# Fitting a nanobody to a DUF5659 domain

A surface that mixes charged and oily groups poses an awkward chemical problem: a binder must cover the hydrophobic side chains without depriving the polar ones of partners. The target here, a DUF5659 domain-containing protein from Clostridiaceae, presents such a surface, with a lysine-bearing helix beside strands rich in nonpolar residues.

Target sequence: MNEERVVTSPVLAKSLLKKDYKIIDIRPNRHDKRLSVFVFNYKEGIDELIQEYRQKMIEKKESKIEVEL

Starting nanobody: EVQLVESGGGLVRAGGSLRLSCAASLRTDSSDSYLQGWFRQDPGKEREFVAAILRKDGFTSYPDSVKGRFTISKDNARNAVYLQMNNLKPEDTAVYYCAVLGLSDGGGIFKRYWGQGTQVTVSS

Every structure and outcome below is computed rather than measured. Numbering runs sequentially along each chain, not by an antibody scheme. Each step mutates the current lead, the best nanobody so far, and is compared with it. Mutations come in pairs, so neither can take sole credit or blame.

## CDR1, CDR2 and the base of CDR3

Step 1 changes serine 33 to arginine in CDR1 and leucine 54 to histidine in CDR2. The serine makes a backbone-mediated hydrogen bond with target Lys14, and the leucine packs against Lys14 and Lys18. Predicted binding is reduced. No reliable pose emerges, but arginine may be unwelcome so near the lysines.

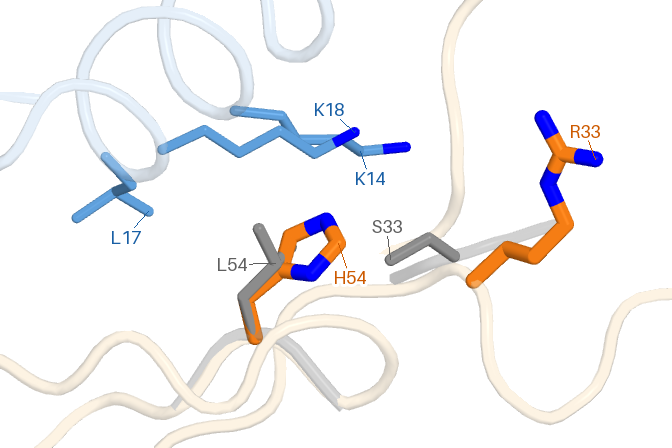
Serine 33 to arginine and leucine 54 to histidine, overlaid on the earlier pose, with old side chains gray, new ones orange and target Lys14, Leu17 and Lys18 blue. Dashes in these pictures mark polar contacts in a single prediction; the text goes by what most predictions agree on, which may be fewer bonds.

Step 2 takes phenylalanine 59 to tryptophan in CDR2 and arginine 112 to methionine in CDR3. The phenylalanine rests on target Leu17 and Lys18; the arginine packs on Pro28, Leu35 and Ser36 and hydrogen-bonds to Lys33, Arg34 and Ser36. Predicted affinity decreases sharply. The pose is uncertain, though methionine cannot replace arginine's side-chain hydrogen bonds.

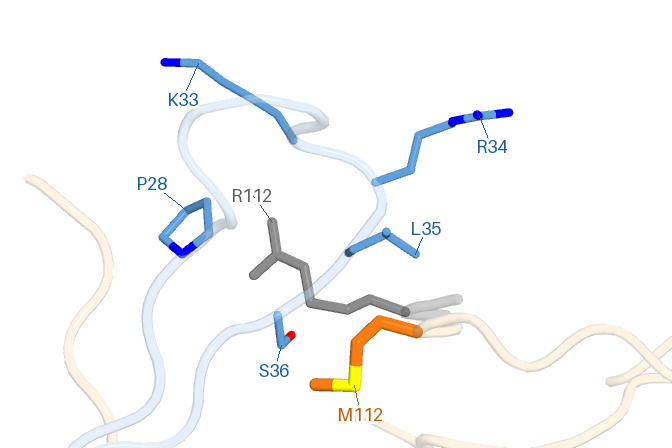
Arginine 112 to methionine, overlaid on the earlier pose near target Pro28 and Lys33 to Ser36.

Step 3 pairs leucine 54 to isoleucine with serine 61 to tyrosine. The leucine lies on the target's helix lysines, while the CDR2 serine touches Lys22 and hydrogen-bonds to the Ile23 backbone. The pair is predicted to be very harmful. No placement is trustworthy; perhaps tyrosine cannot fit where serine approaches so closely.

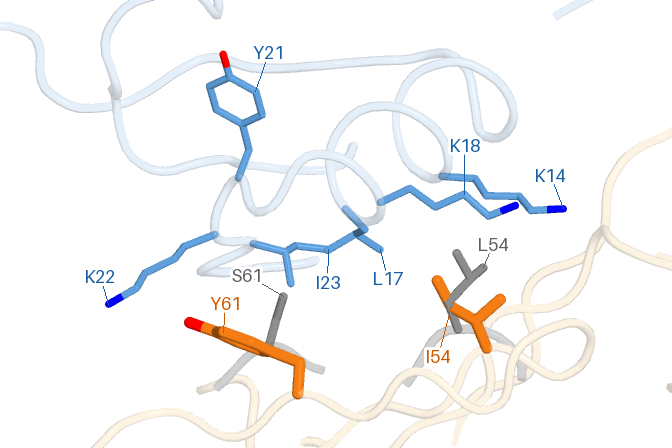
Serine 61 to tyrosine and leucine 54 to isoleucine, with target Lys14, Lys18, Lys22 and Ile23.

In step 4, CDR3 receives phenylalanine 110 to lysine and arginine 112 to glutamine. The ring covers target Pro10 and Val11, and the arginine binds the stretch from Lys33 to Ser36. Predicted binding is essentially unchanged, and the lead is kept. The lysine still touches Pro10, and glutamine hydrogen-bonds to Lys33, Arg34 and Ser36, suggesting that position 112 can manage without its charge.

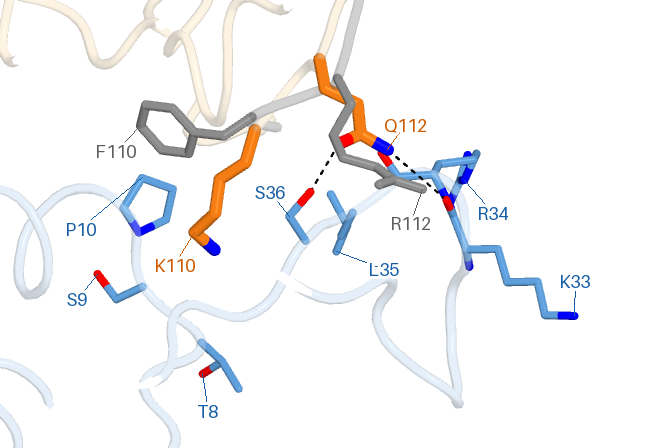
Arginine 112 to glutamine and phenylalanine 110 to lysine, with target Pro10 and Lys33 to Ser36.

Step 5 combines aspartate 57 to tryptophan, at a CDR2 residue salt-bridged to target Lys18, with arginine 112 to leucine, beside target Ser36. Predicted affinity decreases. The complex cannot be modelled with confidence, but trading two polar partners for hydrophobic groups is a plausible cause.

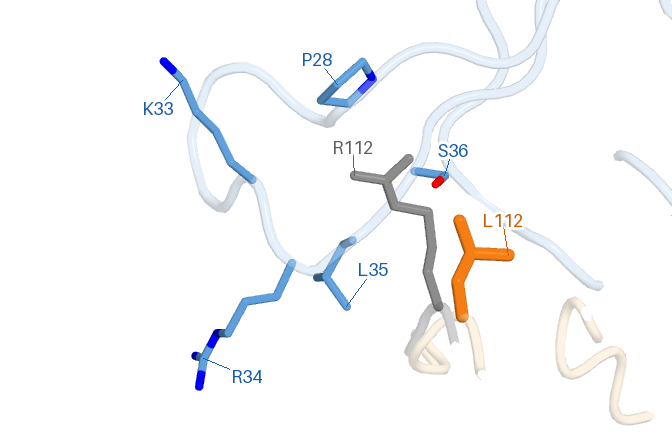
Arginine 112 to leucine, with target Pro28 and Lys33 to Ser36.

Step 6 makes phenylalanine 59 to alanine and serine 61 to valine, at residues touching target Leu17 and Lys18, and Lys22 and Ile23, respectively. Predicted binding is greatly reduced. The pose is again unresolved. As in step 3, the small hydroxyl side chain at 61 is gone, which may matter.

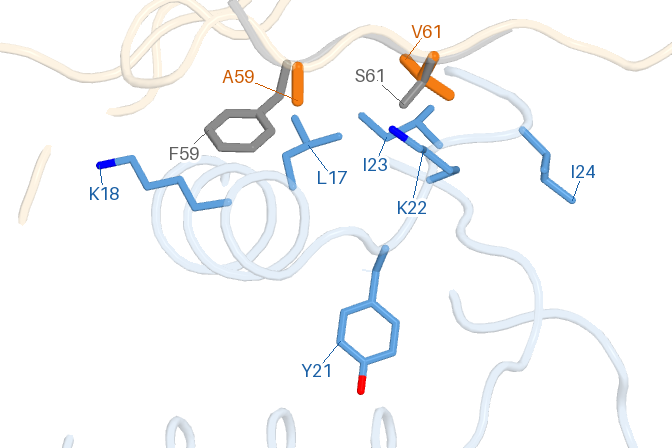
Serine 61 to valine and phenylalanine 59 to alanine, overlaid on the earlier pose near target Leu17, Lys18, Lys22 and Ile23.

Step 7 introduces serine 33 to glutamine, beside target Lys14, and phenylalanine 110 to alanine, over Pro10 and Val11. A large loss of affinity is predicted. No dependable structure explains it, although alanine may be too short to reach Pro10 as lysine can.

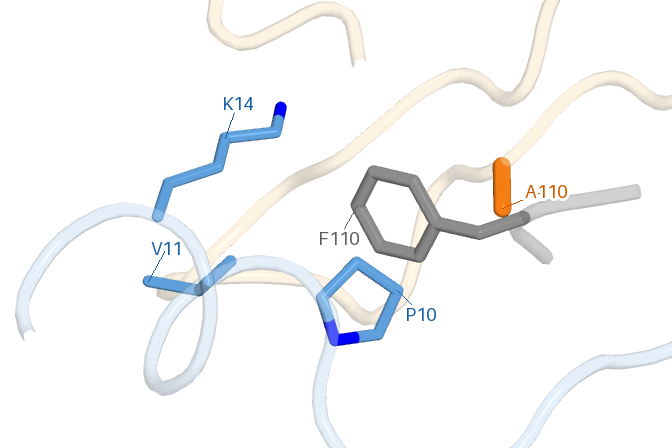
Phenylalanine 110 to alanine, overlaid on the earlier pose near target Pro10, Val11 and Lys14.

Step 8 tries leucine 54 to tryptophan, against the target's helix lysines, and arginine 112 to phenylalanine, at the hydrogen bonds around Arg34. These mutations are predicted to be harmful. The nanobody shifts, bringing tryptophan onto target Lys14 and Leu17 and phenylalanine onto Ile26, Arg27, Pro28 and Ser36. The new packing apparently fails to repay the hydrogen bonds lost at binder positions 112 and 60.

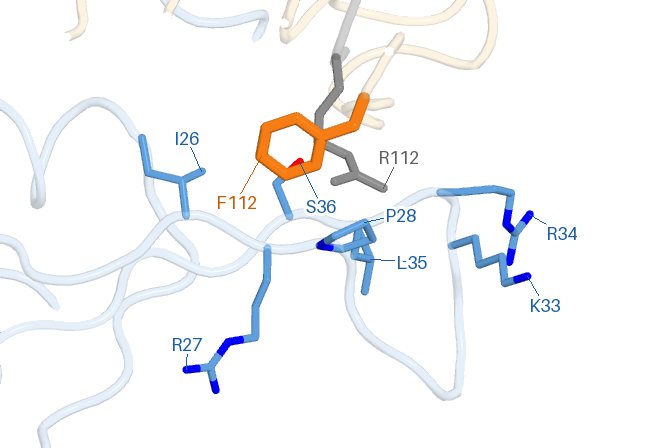
Arginine 112 to phenylalanine, with target Ile26 to Pro28 and Lys33 to Ser36.

## The target's strands

Step 9 changes leucine 101 to isoleucine and lysine 111 to valine, both in CDR3. The leucine packs on target Ile26, and the lysine sits near the like-charged Arg34. Predicted binding is greatly improved, and this variant becomes the current lead. In a shifted pose, isoleucine meets target Phe38 and valine grazes Ser36. Binder Leu103 gains target Lys14 and Phe38, and Asp105 gains Val11, although Asp57 loses its salt bridge. Relief of repulsion and better seating of CDR3 probably contribute.

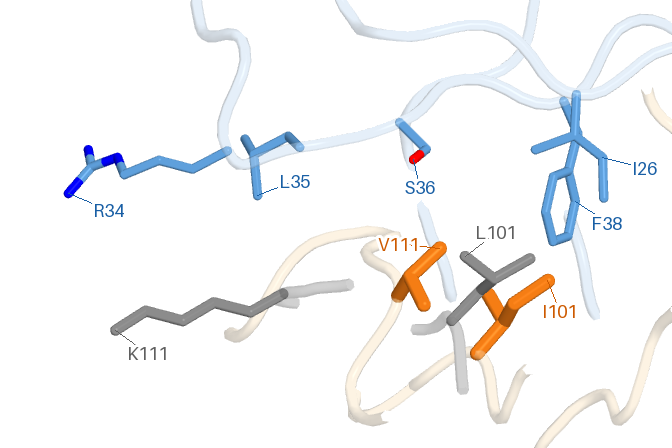
Leucine 101 to isoleucine and lysine 111 to valine, with target Ile26, Arg34, Ser36 and Phe38.

Step 10 brings leucine 35 to tyrosine in CDR1 and threonine 60 to lysine in CDR2. The leucine packs on target Phe38, and the threonine has a backbone-mediated hydrogen bond with Lys22. Predicted affinity falls steeply. The pose moves, tyrosine settles on target Leu17 and Ile23, and lysine finds no steady partner. Despite new salt bridges, binder positions 35 and 101 both leave Phe38, a likely cost.

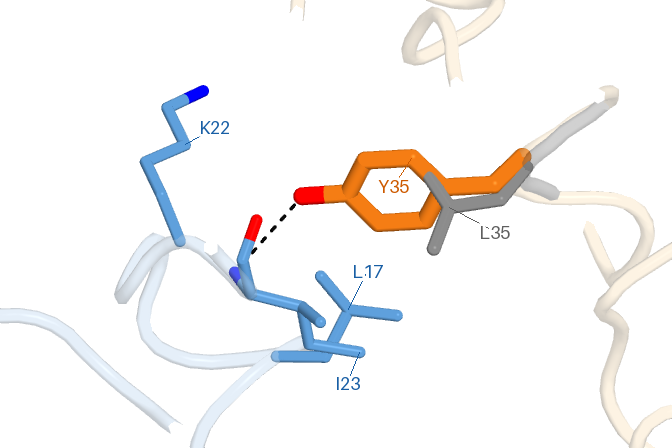
Leucine 35 to tyrosine, with the old binder overlaid on the new pose near target Leu17, Lys22 and Ile23.

## The middle of CDR3 and the flanking loops

Step 11 makes aspartate 105 to asparagine and isoleucine 109 to alanine. In the current lead, the aspartate touches target Val11 and salt-bridges Lys14. The isoleucine packs on Thr8, Ser9, Pro10, Ser36 and Phe38 and shares a backbone hydrogen bond with Ser36. Predicted binding is reduced. Asparagine only brushes Val11, while alanine keeps the backbone bond but packs on just Pro10 and Phe38. Both charge and bulk may be missed.

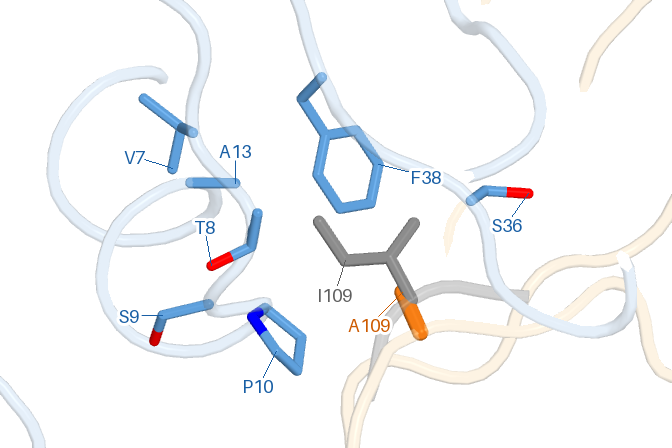
Isoleucine 109 to alanine, with target Thr8 to Pro10, Ser36 and Phe38.

Step 12 couples serine 33 to glycine with aspartate 105 to phenylalanine; both old residues contact target Lys14. The predicted effect is harmful. Glycine makes no lasting contact and the ring merely skims target Val67 and Leu69, so Lys14 loses two partners, probably to the design's cost.

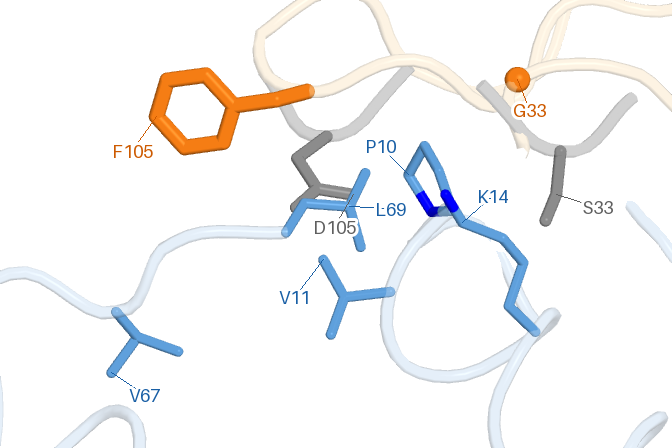
Aspartate 105 to phenylalanine and serine 33 to glycine, with target Val11, Lys14, Val67 and Leu69.

Step 13 takes phenylalanine 59 to tyrosine, on target Lys18, and valine 111 to threonine, at the edge of Ser36. Predicted affinity decreases. Tyrosine adds target Leu17 and threonine grazes Arg34. The cause may be indirect, since binder Asp105 loses its salt bridge and Ile109 some packing.

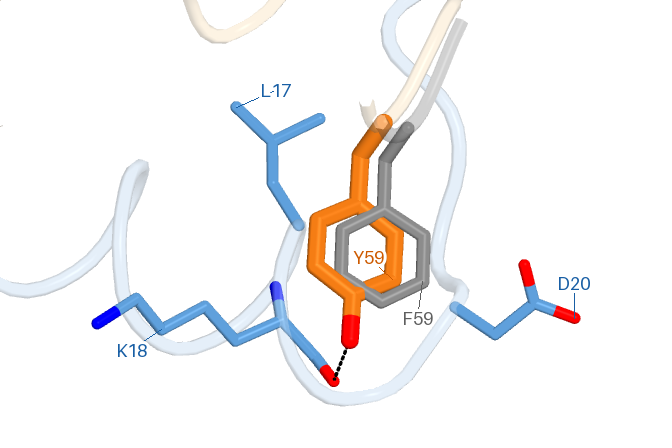
Phenylalanine 59 to tyrosine, with target Leu17, Lys18 and Asp20.

Step 14 changes leucine 103 to aspartate and serine 104 to asparagine. The leucine packs on target Lys14 and Phe38, with a backbone-mediated hydrogen bond to Lys14; the serine lightly touches Pro10. Predicted binding is much reduced. Aspartate contacts only Pro10, asparagine skims target Leu35, and binder Asp105 loses its partners. A carboxylate seems ill suited to covering Phe38.

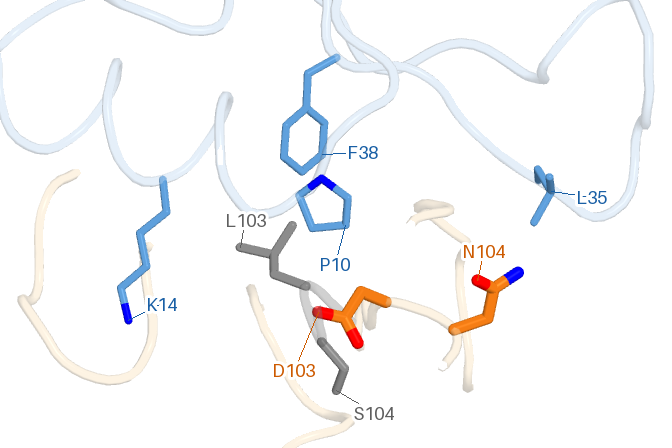
Leucine 103 to aspartate and serine 104 to asparagine, with target Pro10, Lys14, Leu35 and Phe38.

Step 15 pairs phenylalanine 59 to serine with phenylalanine 110 to lysine. The rings rest on target Lys18 and Leu35, respectively. Predicted affinity increases, and the variant becomes the current lead. Serine just reaches target Lys22, and lysine keeps the Leu35 contact. Neither ring appears necessary in this pose, but the contacts do not explain the gain.

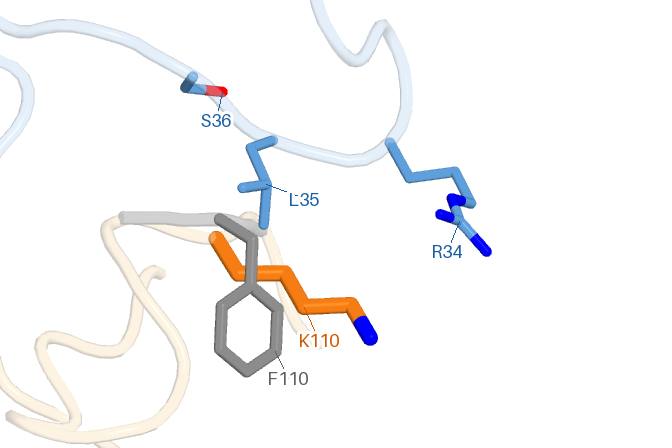
Phenylalanine 110 to lysine, with target Arg34, Leu35 and Ser36.

Step 16 combines aspartate 105 to glycine, at the salt bridge to target Lys14, with isoleucine 109 to alanine, in the patch between Thr8 and Phe38. Predicted binding is reduced. Glycine grazes Pro10, and alanine retains only Phe38 and the Ser36 backbone bond, pointing again to lost charge and packing.

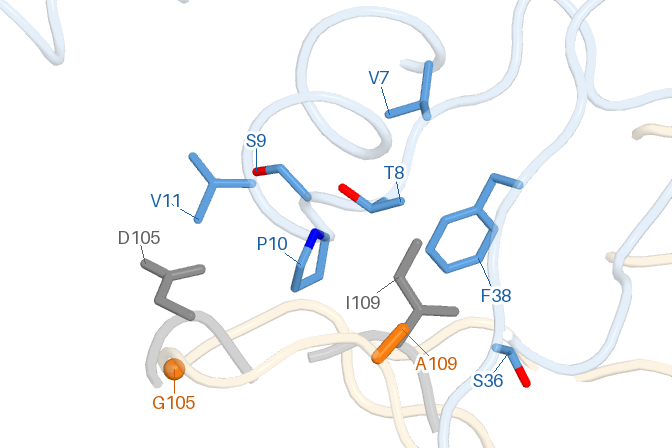
Isoleucine 109 to alanine and aspartate 105 to glycine, with target Thr8 to Val11, Ser36 and Phe38.

Step 17 tries arginine 55 to asparagine, at a CDR2 residue with no steady contact, and isoleucine 109 to valine, in that same patch. The pair is predicted to be harmful. Asparagine remains unengaged, valine misses target Thr8 and Ser9, and binder Leu103 and Asp105 lose polar links to Lys14. Even one carbon fewer may loosen the loop.

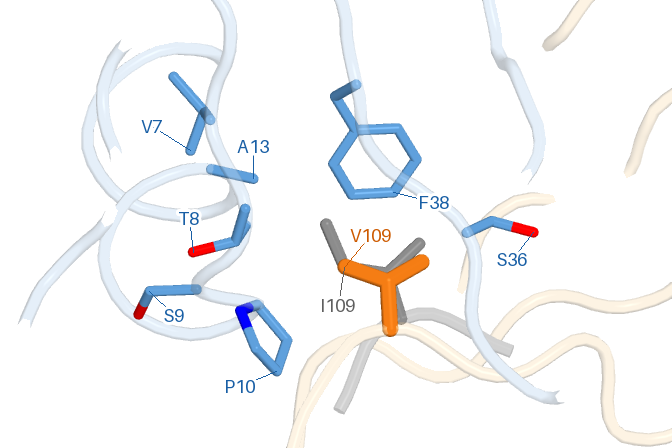
Isoleucine 109 to valine, with target Thr8 to Pro10, Ser36 and Phe38.

Step 18 makes glycine 108 to histidine and isoleucine 109 to alanine. The glycine brushes target Pro10, on which the isoleucine also packs. Predicted affinity decreases. The pose shifts and histidine reaches target Leu35, but this apparently cannot offset alanine's smaller footprint and the contacts lost at target Val11, Lys14 and Leu17.

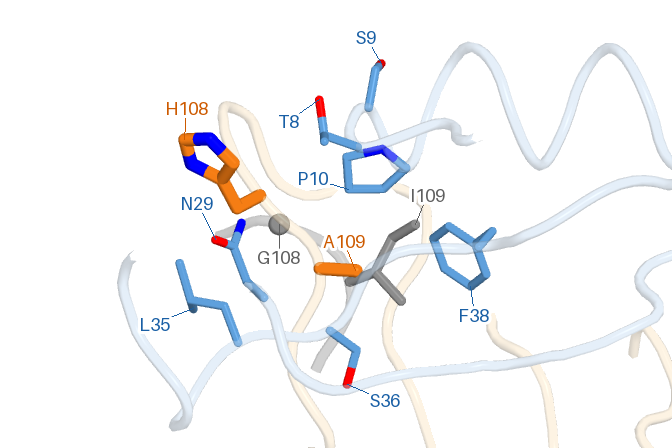
Isoleucine 109 to alanine and glycine 108 to histidine, with target Pro10, Leu35, Ser36 and Phe38.

## What this target wants

The best design, from step 15, carries leucine 101 to isoleucine, lysine 111 to valine, phenylalanine 59 to serine and phenylalanine 110 to lysine. Its predicted binding is far better than at the start, and its modelled interface is moderately confident.

Final sequence: EVQLVESGGGLVRAGGSLRLSCAASLRTDSSDSYLQGWFRQDPGKEREFVAAILRKDGSTSYPDSVKGRFTISKDNARNAVYLQMNNLKPEDTAVYYCAVIGLSDGGGIKVRYWGQGTQVTVSS

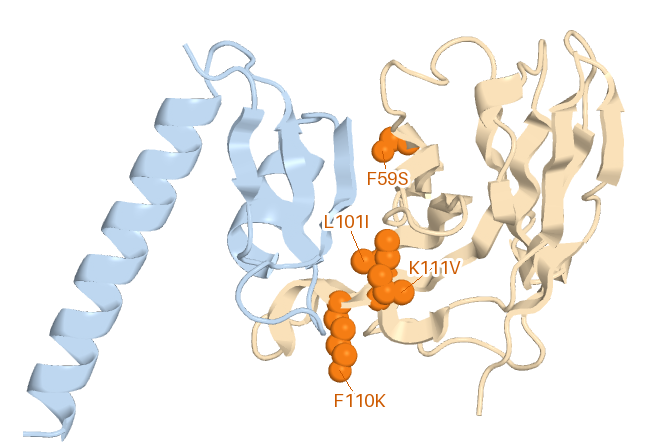
The final complex, with the target pale blue, the binder pale orange and side chains that differ from the start as orange spheres.

The predictions favor aliphatic side chains around target Phe38, supplied by binder Leu35, Ile101, Leu103 and Ile109. Ile109 also reaches target Thr8 to Pro10 and bonds to the Ser36 backbone. On the target's helix, they favor an acid at binder position 105 for Lys14 and leucine at 54 for Leu17. Framework Phe39 and Phe49, never mutated here, cover the target from Ile23 to Ile26, while the small hydroxyl residues Thr60 and Ser61 hydrogen-bond to Lys22 and Ile23.

With the caution that every mutation had a partner, the predictions argue against shortening position 109, putting an acid at 103, removing the acid at 105, enlarging 35 or 61, or setting a positive charge at 111 beside target Arg34. Extra aromatic bulk brings no predicted gain in any pair tried.